# Mutating an antibody Fv against a PIN domain-containing protein

The target is a PIN domain-containing protein from Cyanophyceae.

Target sequence: MKAIFADTFYWIALINSRDTWHLRAIEVSQELSNSPLIISDGIIDELFAYSSKRGDLMRLKVSELYKIFLKDPNIQIIFYTPEIRQKGIDLYEQRPDKGYSLVDCISMVIMKEIGISEVLTNDKHFAQEGFTILFPE

Starting heavy (HC) and light (LC) chains, each numbered sequentially: VH: EVQLVESGGGLIQPGGSLRLSCVVSGFTISKYYMSWIRQAPGKGLEWVSVIFDSGNTNYADSVKGRFTISRDSSQNTLYLQMNSLRAEDTAVYYCARGYMVPIAWGQGTLVTVSS VL: DIQMTQSPSPLSASVGDRVTITCQASQDVAFFFNWYQQKPGKAPKLLIHDAFDLQAGVPSRFSGSGSGTDFTFTISSLQPEDIATYYCQQAFSSPITFGGGTKVEIK

The predicted pose of the binder on its target:
């Protein structure tokens, strides 16, 4: 089973029932139930930030999702090191004409270092850097 | 408007075969996960099979090796080929759009397996 | 497989009553949990997904709560058209599984 990076987009689609990708993300999660998923602490931080002002129910869903991250043996959390963060900042600086966030840049660095090419996102920035996005349309 | 219409149910003897059809309208069948879900008389609901948009399939253990789910995208139709039927397969069979969240359902077709 | 234990079954109540149905999953399913209504002779209809979220067009007297293993479905004021059997369903892992159903009747 090839590992797959799970971007913030994917987790938001799972928890937000008004997201246009919501039902698709739920179904995709079943197809991937045995695939190793990689996330970073940056993805976790973005997810909690997203939910912060979206009501008690959204905050509950994110907290429940985090419990799954800790319990599911198929989900691996990669914690930022100073080295990984600096490599992400270097990529951010090397692409001054792109709108990449630092979290995207660090995610791309993690993917290259672990040797994974597929990402659960609709974000074209990953495709621009040669990754295969799994929500292209 | 989304519609799903099942057909092909009937009375069959144990060991027999039957093919169910589900004609859908209001969406393109190949773009969605499609499921068969059954309900034995006076009983609850039981998932039977799913076909993913990729064309991959999965089955409940109770029907694995006997039932085959398929689709024909040109006719917007879902099928369930049921072989080696048993008395415990007696149920109303529903066609549904989705798997983890079966959101739209047909009205069902009754399959009775009886000597 | 994840077993779903639903209670009560059956349930009798008067028009205007608050109706509560409970469902217990044999494993933690977080919020991946659905509720269906099935009227006699009809297919099931999805009312609530993600434990809490009403489908479009579903009256606000219906609500869901819970997470993990214990889930509750509530009709705040029972109406005659709510006579049906209600099913819970976990959406956490394959195979999806349903509760045994709660038939709601008017006294």
């Amino acid at each position: 089973m090839k590992a797959i990076f799970a971007d913030t987009f994917y987790w938001i689609a799972l928890i937000n029932s008004r997201d246009t990708w919501h039902l698709r993300a739920i179904e995709v999660s079943q197809e991937l139930s045995n695939s190793p998923l990689i996330i970073s602490d940056g993805i976790i931080d973005e997810l909690f930030a997203y939910s912060s002002k979206r009501g008690d129910l959204m905050r509950l869903k994110v907290s429940e999702l985090y419990k799954i991250f800790l319990k599911d043996p198929n989900i691996q959390i990669i914690f930022y090191t100073p080295e990984i963060r600096q490599k992400g900042i270097d990529l951010y600086e090397q692409r001054p004409d792109k709108g990449y966030s630092l979290v995207d840049c660090i995610s791309m660095v993690i993917m290259k270092e672990i040797g994974i090419s597929e990402v659960l996102t609709n974000d074209k920035h990953f495709a621009q850097e040669g990754f295969t996005i799994l929500f292209p349309e | 408007e989304v519609q799903l219409v099942e057909s092909g149910g009937g009375l069959i003897q144990p060991g027999g075969s039957l093919r169910l059809s589900c004609v859908v309208s209001g969406f393109t069948i190949s773009k969605y996960y499609m499921s068969w879900i059954r309900q034995a008389p006076g009983k609850g609901l039981e998932w039977v099979s799913v076909i993913f948009d990729s064309g991959n399939t999965n089955y409940a253990d109770s029907v694995k090796g006997r039932f085959t789910i398929s689709r024909d995208s040109s006719q917007n139709t879902l099928y369930l080929q049921m072989n080696s039927l048993r008395a415990e397969d007696t149920a109303v069979y529903y066609c549904a759009r989705g798997y983890m969240v079966p959101i739209a359902w047909g009205q069902g077709t009754l399959v009775t397996v009886s000597s | 497989d994840i077993q779903m234990t639903q209670s009560p079954s059956p349930l009798s109540a008067s028009v205007g009553d608050r109706v509560t149905i409970t469902c217990q999953a044999s494993q933690d399913v977080a919020f991946f949990f659905n509720w269906y209504q099935q009227k006699p002779g009809k297919a099931p209809k999805l009312l609530i997904h993600d434990a809490f979220d009403l489908q479009a067009g579903v009256p606000s007297r219906f609500s869901g709560s819970g997470s993990g293993t214990d889930f509750t479905f509530t009709i705040s004021s029972l109406q005659p058209e709510d006579i049906a059997t209600y099913y819970c369903q976990q959406a956490f892992s394959s195979p999806i599984t349903f509760g045994g159903g709660t038939k709601v009747e008017i006294k």

All structures, and all effects of mutations on binding, are computed rather than measured.

## 1. HC Asp53→Glu

HC Asp53, in CDR-H2, forms a salt bridge with target Arg24 but lies near the like charge of target Glu31. When the mutation is modeled, the complex is stabilized, and this variant becomes the best design so far.

Glutamate keeps the bridge without the close approach to target Glu31, which gains a hydrogen bond from HC Ser54. Reduced repulsion is the likely benefit.

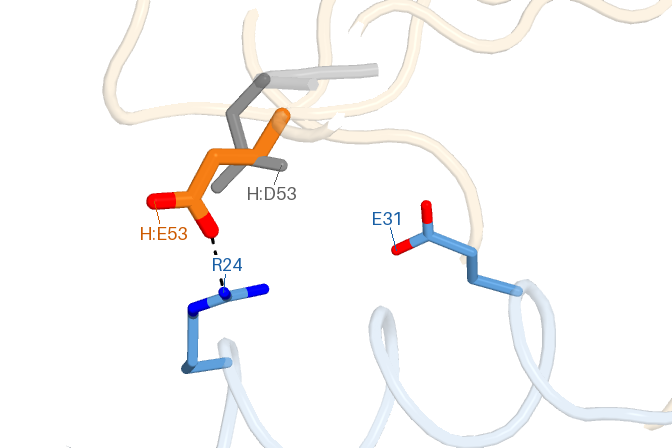
HC Asp53→Glu, with the old side chain gray, the new one orange, and target Arg24 and Glu31 blue. These views use one predicted model apiece and draw its polar contacts as dashes; the text counts only contacts that most of the models share.

## 2. HC Met100→Gly

HC Met100, in CDR-H3, rests against target Ile26, Glu27 and Gln30, and its backbone hydrogen-bonds to that glutamate. Predicted affinity is higher than for the best design so far, and the mutation is kept.

The backbone bond survives, while LC Phe32, Ser67 and Ala91 gain contacts with target Leu14, Glu64 and Gln30, respectively. Removing the side chain may let the light chain settle closer.

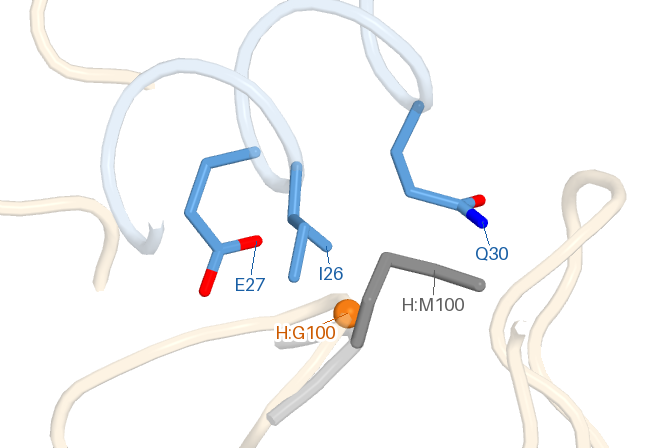
HC Met100→Gly beside target Ile26, Glu27 and Gln30.

## 3. HC Tyr33→Ala, HC Glu53→Arg and LC Ser94→Asn

HC Tyr33 (CDR-H1) touches target Glu27 and hydrogen-bonds to target Glu31. HC Glu53 pairs with target Arg24, and the LC Ser94 backbone (CDR-L3) bonds to target Gln30. With the best design so far as the baseline, these mutations raise predicted affinity, and all three carry forward.

HC Ala33 makes a backbone hydrogen bond to target Glu27, while HC Tyr99 and Gly100 lose theirs. LC Asn94 bonds to target Ser33 and the target Gln30 backbone. HC Arg53 trades the salt bridge for a like-charge contact with target Arg24, perhaps offset by nearby target glutamates. No mutation can be credited individually.

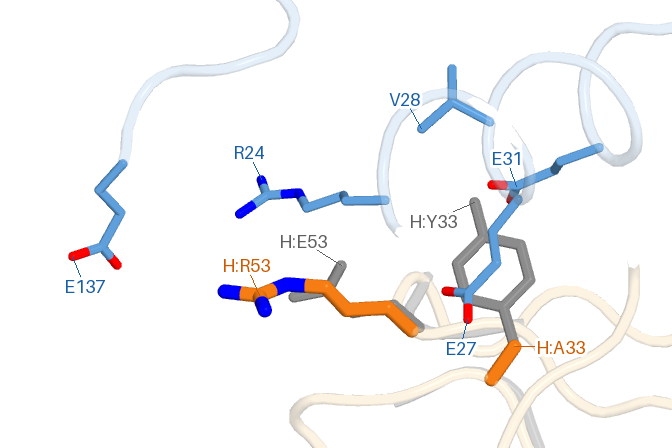
HC Tyr33→Ala and Glu53→Arg among target Arg24, Glu27, Val28, Glu31 and Glu137.

## 4. HC Ser54→Met

HC Ser54, in CDR-H2, hydrogen-bonds to target Glu31. Putting methionine here is expected to weaken binding, so serine stays.

Methionine only grazes the glutamate and has no hydroxyl to offer its carboxylate, which probably explains the loss.

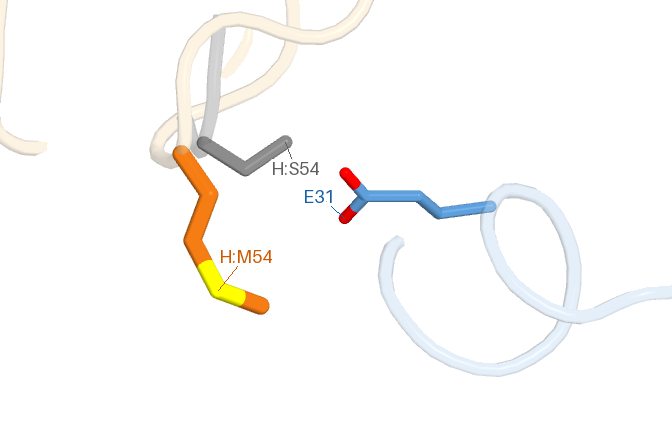
HC Ser54→Met near target Glu31.

## 5. HC Phe52→Trp, HC Gly98→Ile and LC Ile96→Val

HC Phe52 (CDR-H2) lies against target Glu31. HC Gly98 (CDR-H3) and LC Ile96 (CDR-L3) just brush target Glu27 and Gln30, respectively. The variant is predicted to bind more strongly than the best design so far, and replaces it.

HC Trp52 spans target Glu27, Gln30 and Glu31. HC Ile98 remains marginal, and LC Val96 has no lasting contact. HC Tyr99 shifts onto target Leu23 and Arg24, and HC Gly100 regains its bond to target Glu27. The broader ring plausibly helps by covering more helix, though this variant does not isolate it.

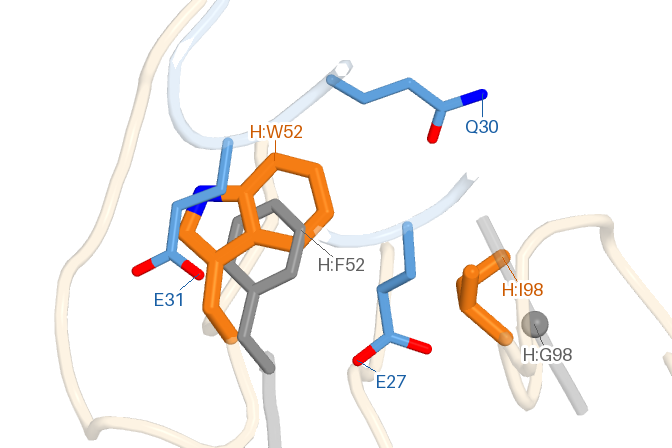
HC Phe52→Trp and Gly98→Ile with target Glu27, Gln30 and Glu31.

## 6. HC Asn58→Lys

HC Asn58, in CDR-H2, has no consistent target contact. Modeling lysine here destabilizes the complex, and the mutation is dropped.

Lysine scarcely reaches target Asn34 and gains no charged partner. The contacts do not explain the decline.

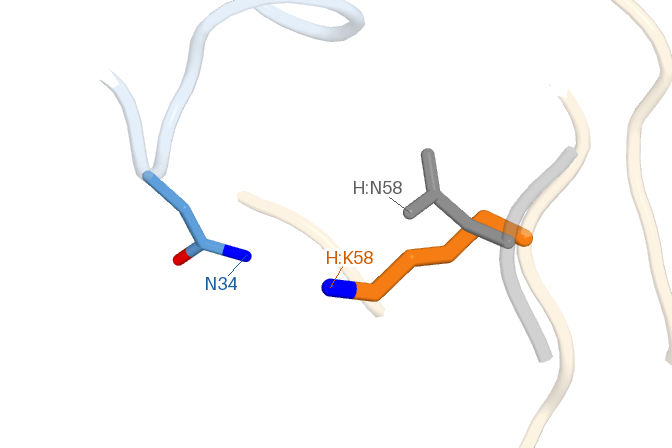
HC Asn58→Lys near target Asn34.

## 7. LC Phe33→Leu and LC Asp50→Ala

LC Phe33 (CDR-L1) makes no persistent target contact, while LC Asp50 (CDR-L2) hydrogen-bonds to target His22. Computed affinity is higher than for the best design so far, and both mutations are kept.

Neither new residue engages the target. Instead, framework residue LC His49 lies against target His22 and hydrogen-bonds to it, and LC Asp53 settles against target Ser17, although LC Phe32 leaves target Ile26. Removing a carboxylate may lower the cost of excluding water here, but the two mutations' effects cannot be separated.

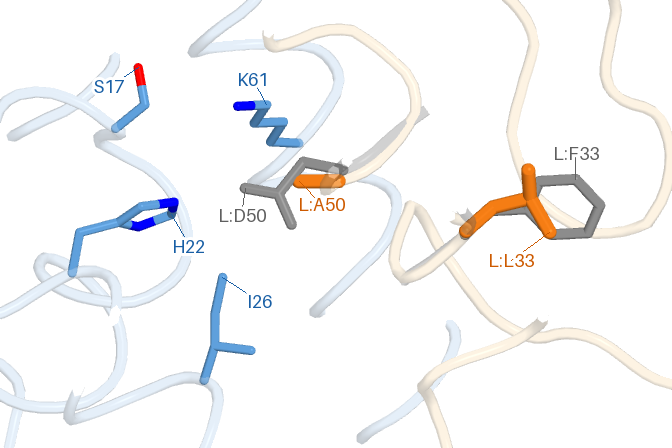
LC Asp50→Ala and Phe33→Leu with target Ser17, His22, Ile26 and Lys61.

## 8. HC Asn56→Tyr

HC Asn56, in CDR-H2, hydrogen-bonds to target Glu31. Introducing tyrosine is expected to leave binding about the same, and asparagine is retained.

Tyrosine loses the bond and only skims the glutamate. This bond seems dispensable, perhaps because HC Ser54 serves the same carboxylate.

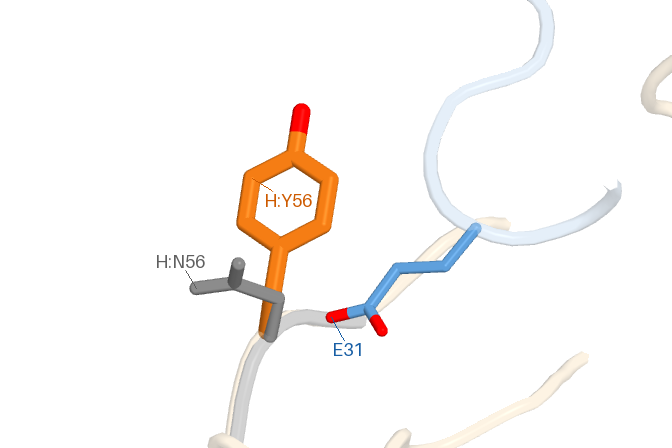
HC Asn56→Tyr beside target Glu31.

## 9. HC Ala33→Gln, LC Phe32→Leu and LC Asp53→Tyr

HC Ala33 now only brushes target Glu27. LC Phe32 (CDR-L1) rests on target Leu14 and Leu65, and LC Asp53 (CDR-L2) hydrogen-bonds to target Ser17 and forms a salt bridge with target Lys61. Relative to the best design so far, the mutations sharply lower predicted affinity, and none is kept.

The complex cannot be modeled reliably, so the new contacts are unknown. Losing the charge, shrinking the hydrophobic side chain or crowding HC position 33 could each contribute.

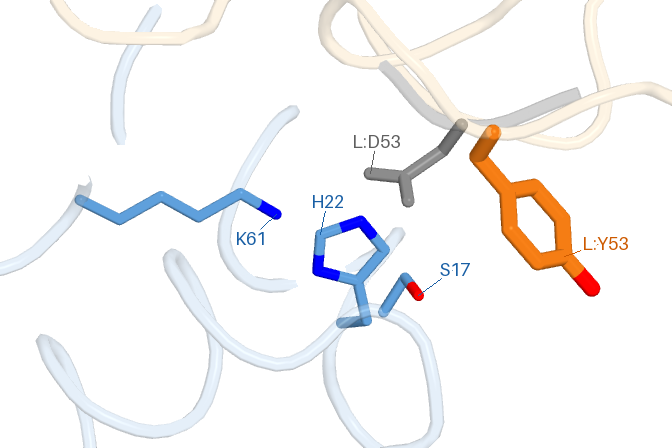
LC Asp53→Tyr, laid onto the earlier design's pose, with target Ser17, His22 and Lys61.

## 10. HC Gly100→Asn, LC Phe31→Gln and LC His49→Met

The HC Gly100 backbone bonds to target Glu27 and Gln30. LC Phe31 (CDR-L1) nestles among target Leu14, Ile15, Lys61 and Leu65, and LC His49 bonds to target His22. The variant is predicted to bind far less strongly than the best design so far, and is discarded.

No dependable structure emerges. Glutamine probably suits the hydrophobic patch poorly, methionine cannot reproduce histidine's hydrogen bonding, and asparagine may crowd CDR-H3, but their shares are unknown.

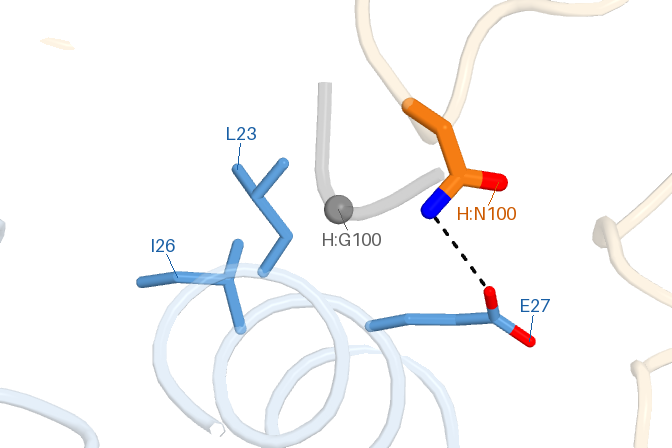
HC Gly100→Asn with target Leu23, Ile26 and Glu27.

## 11. HC Ile98→Leu

HC Ile98 makes only glancing contact with target Glu27. With leucine modeled in its place, the complex is destabilized, so isoleucine stays.

Leucine has no stable target contact. HC Ala33 and Tyr99 gain contacts with target Glu27, but HC Tyr99 leaves target Leu23 and HC Gly100 loses its backbone bonds. The β-branched isoleucine may act indirectly, by holding CDR-H3 in shape.

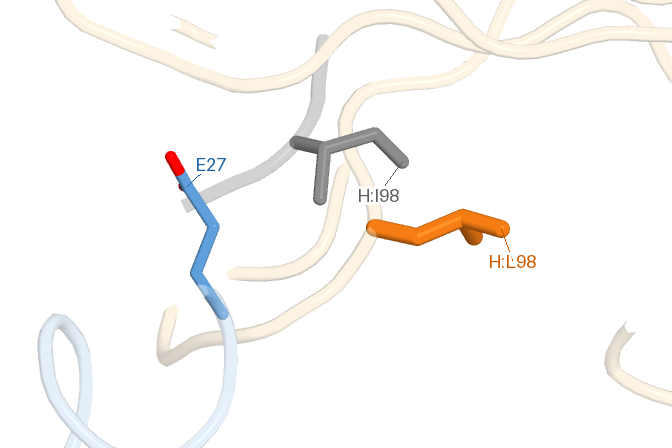
HC Ile98→Leu near target Glu27.

## 12. LC Ser93→Arg

LC Ser93, in CDR-L3, lightly touches target Ser33. Predicted affinity is similar to that of the best design so far, and the mutation is not adopted.

Arginine lies along target Ser33, bonds to its backbone and forms a salt bridge with target Asp72. The cost of ordering and desolvating a long, charged side chain may cancel these gains.

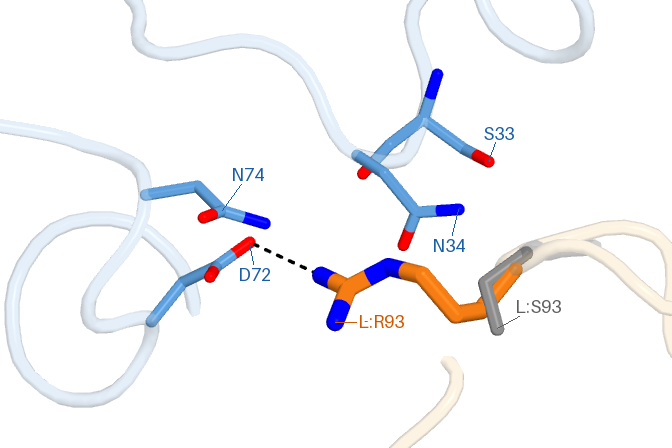
LC Ser93→Arg with target Ser33, Asn34, Asp72 and Asn74.

## 13. HC Gly100→Ser

HC Gly100 holds target Glu27 and Gln30 through backbone hydrogen bonds. Adding a serine side chain is expected to make binding weaker, so glycine remains.

Serine bonds to the target Leu23 backbone instead. HC Ala33 and Tyr99 gain backbone bonds, but HC Ser54 and Asn56 release target Glu31, and HC Tyr99 leaves target Leu23. Together with the methionine and asparagine results, this suggests that even a small side chain disturbs the fit.

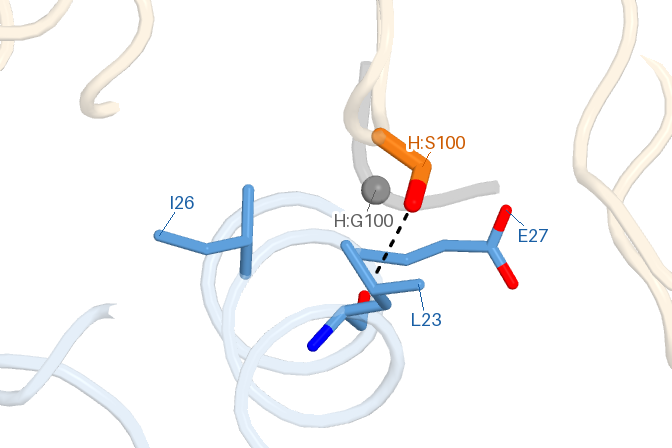
HC Gly100→Ser beside target Leu23, Ile26 and Glu27.

## 14. HC Ser54→Gly, HC Tyr99→Pro and LC Phe31→Leu

HC Ser54 bonds to target Glu31, HC Tyr99 (CDR-H3) leans on target Leu23 and Arg24, and LC Phe31 covers target Leu14, Ile15, Lys61 and Leu65. Against the best design so far, these mutations greatly lower computed affinity, and all are dropped.

HC Gly54 loses contact, HC Pro99 keeps only target Leu23, and LC Leu31 keeps only target Lys61. HC Asn56 and Gly100 also lose their hydrogen bonds, though HC Ala33 and LC Ala91 gain backbone bonds. Reduced aromatic packing and lost polar contacts probably combine.

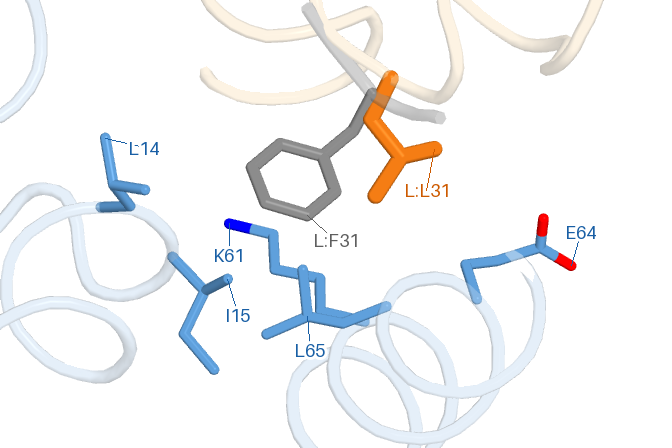
LC Phe31→Leu with target Leu14, Ile15, Lys61, Glu64 and Leu65.

## 15. HC Trp52→Leu

HC Trp52 lies across target Glu27, Gln30 and Glu31. The variant is predicted to bind much less strongly than the best design so far, so tryptophan stays.

Leucine reaches only target Glu31, and the bonds from HC Asn56 to that residue and from HC Gly100 to target Glu27 disappear. The broad ring likely both covers the helix and steadies neighboring contacts.

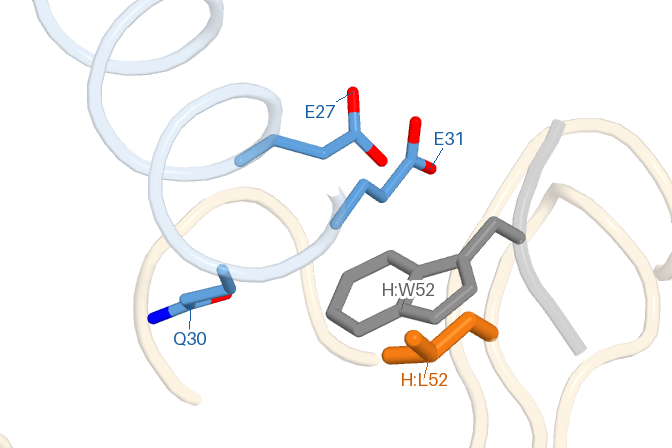
HC Trp52→Leu beside target Glu27, Gln30 and Glu31.

## The best design and what the target favors

Variant 7 is the overall best, with far better predicted binding than the start. It carries HC Tyr33→Ala, Phe52→Trp, Asp53→Arg, Gly98→Ile and Met100→Gly, plus LC Phe33→Leu, Asp50→Ala, Ser94→Asn and Ile96→Val.

Final sequences: VH: EVQLVESGGGLIQPGGSLRLSCVVSGFTISKYAMSWIRQAPGKGLEWVSVIWRSGNTNYADSVKGRFTISRDSSQNTLYLQMNSLRAEDTAVYYCARIYGVPIAWGQGTLVTVSS VL: DIQMTQSPSPLSASVGDRVTITCQASQDVAFFLNWYQQKPGKAPKLLIHAAFDLQAGVPSRFSGSGSGTDFTFTISSLQPEDIATYYCQQAFSNPVTFGGGTKVEIK

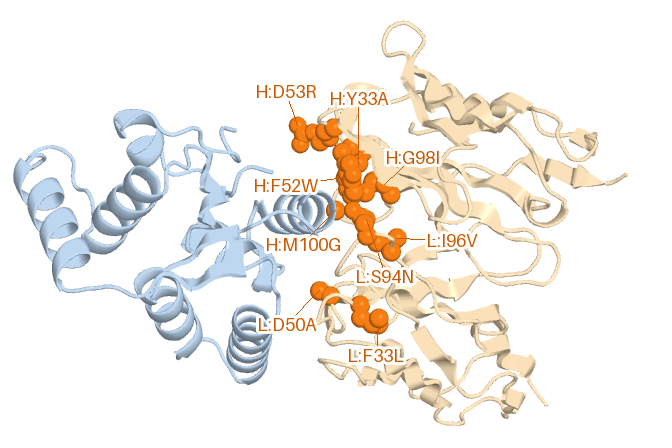
The final complex, with the target pale blue, the binder pale orange and side chains that differ from the start as orange spheres.

Along the target helix bearing Glu27, Gln30 and Glu31, the predictions favor a broad aromatic at HC 52, a small hydrogen-bond donor at HC 54, isoleucine over leucine at HC 98 and glycine at HC 100. Single mutations support each choice.

On less direct evidence from combined mutations, they favor LC Phe31 and Phe32 on the hydrophobic patch around target Leu14 and Leu65, and HC Tyr99 against target Leu23 and Arg24. The same kind of evidence supports LC His49 as the partner of target His22, and an acidic LC Asp53 facing target Ser17 and Lys61.

The predictions disfavor shrinking these aromatics, adding a side chain at HC 100, or placing methionine at HC 54 or lysine at HC 58. An extra salt bridge from LC 93 brings no clear predicted gain, so a close fit appears to matter more than added contacts.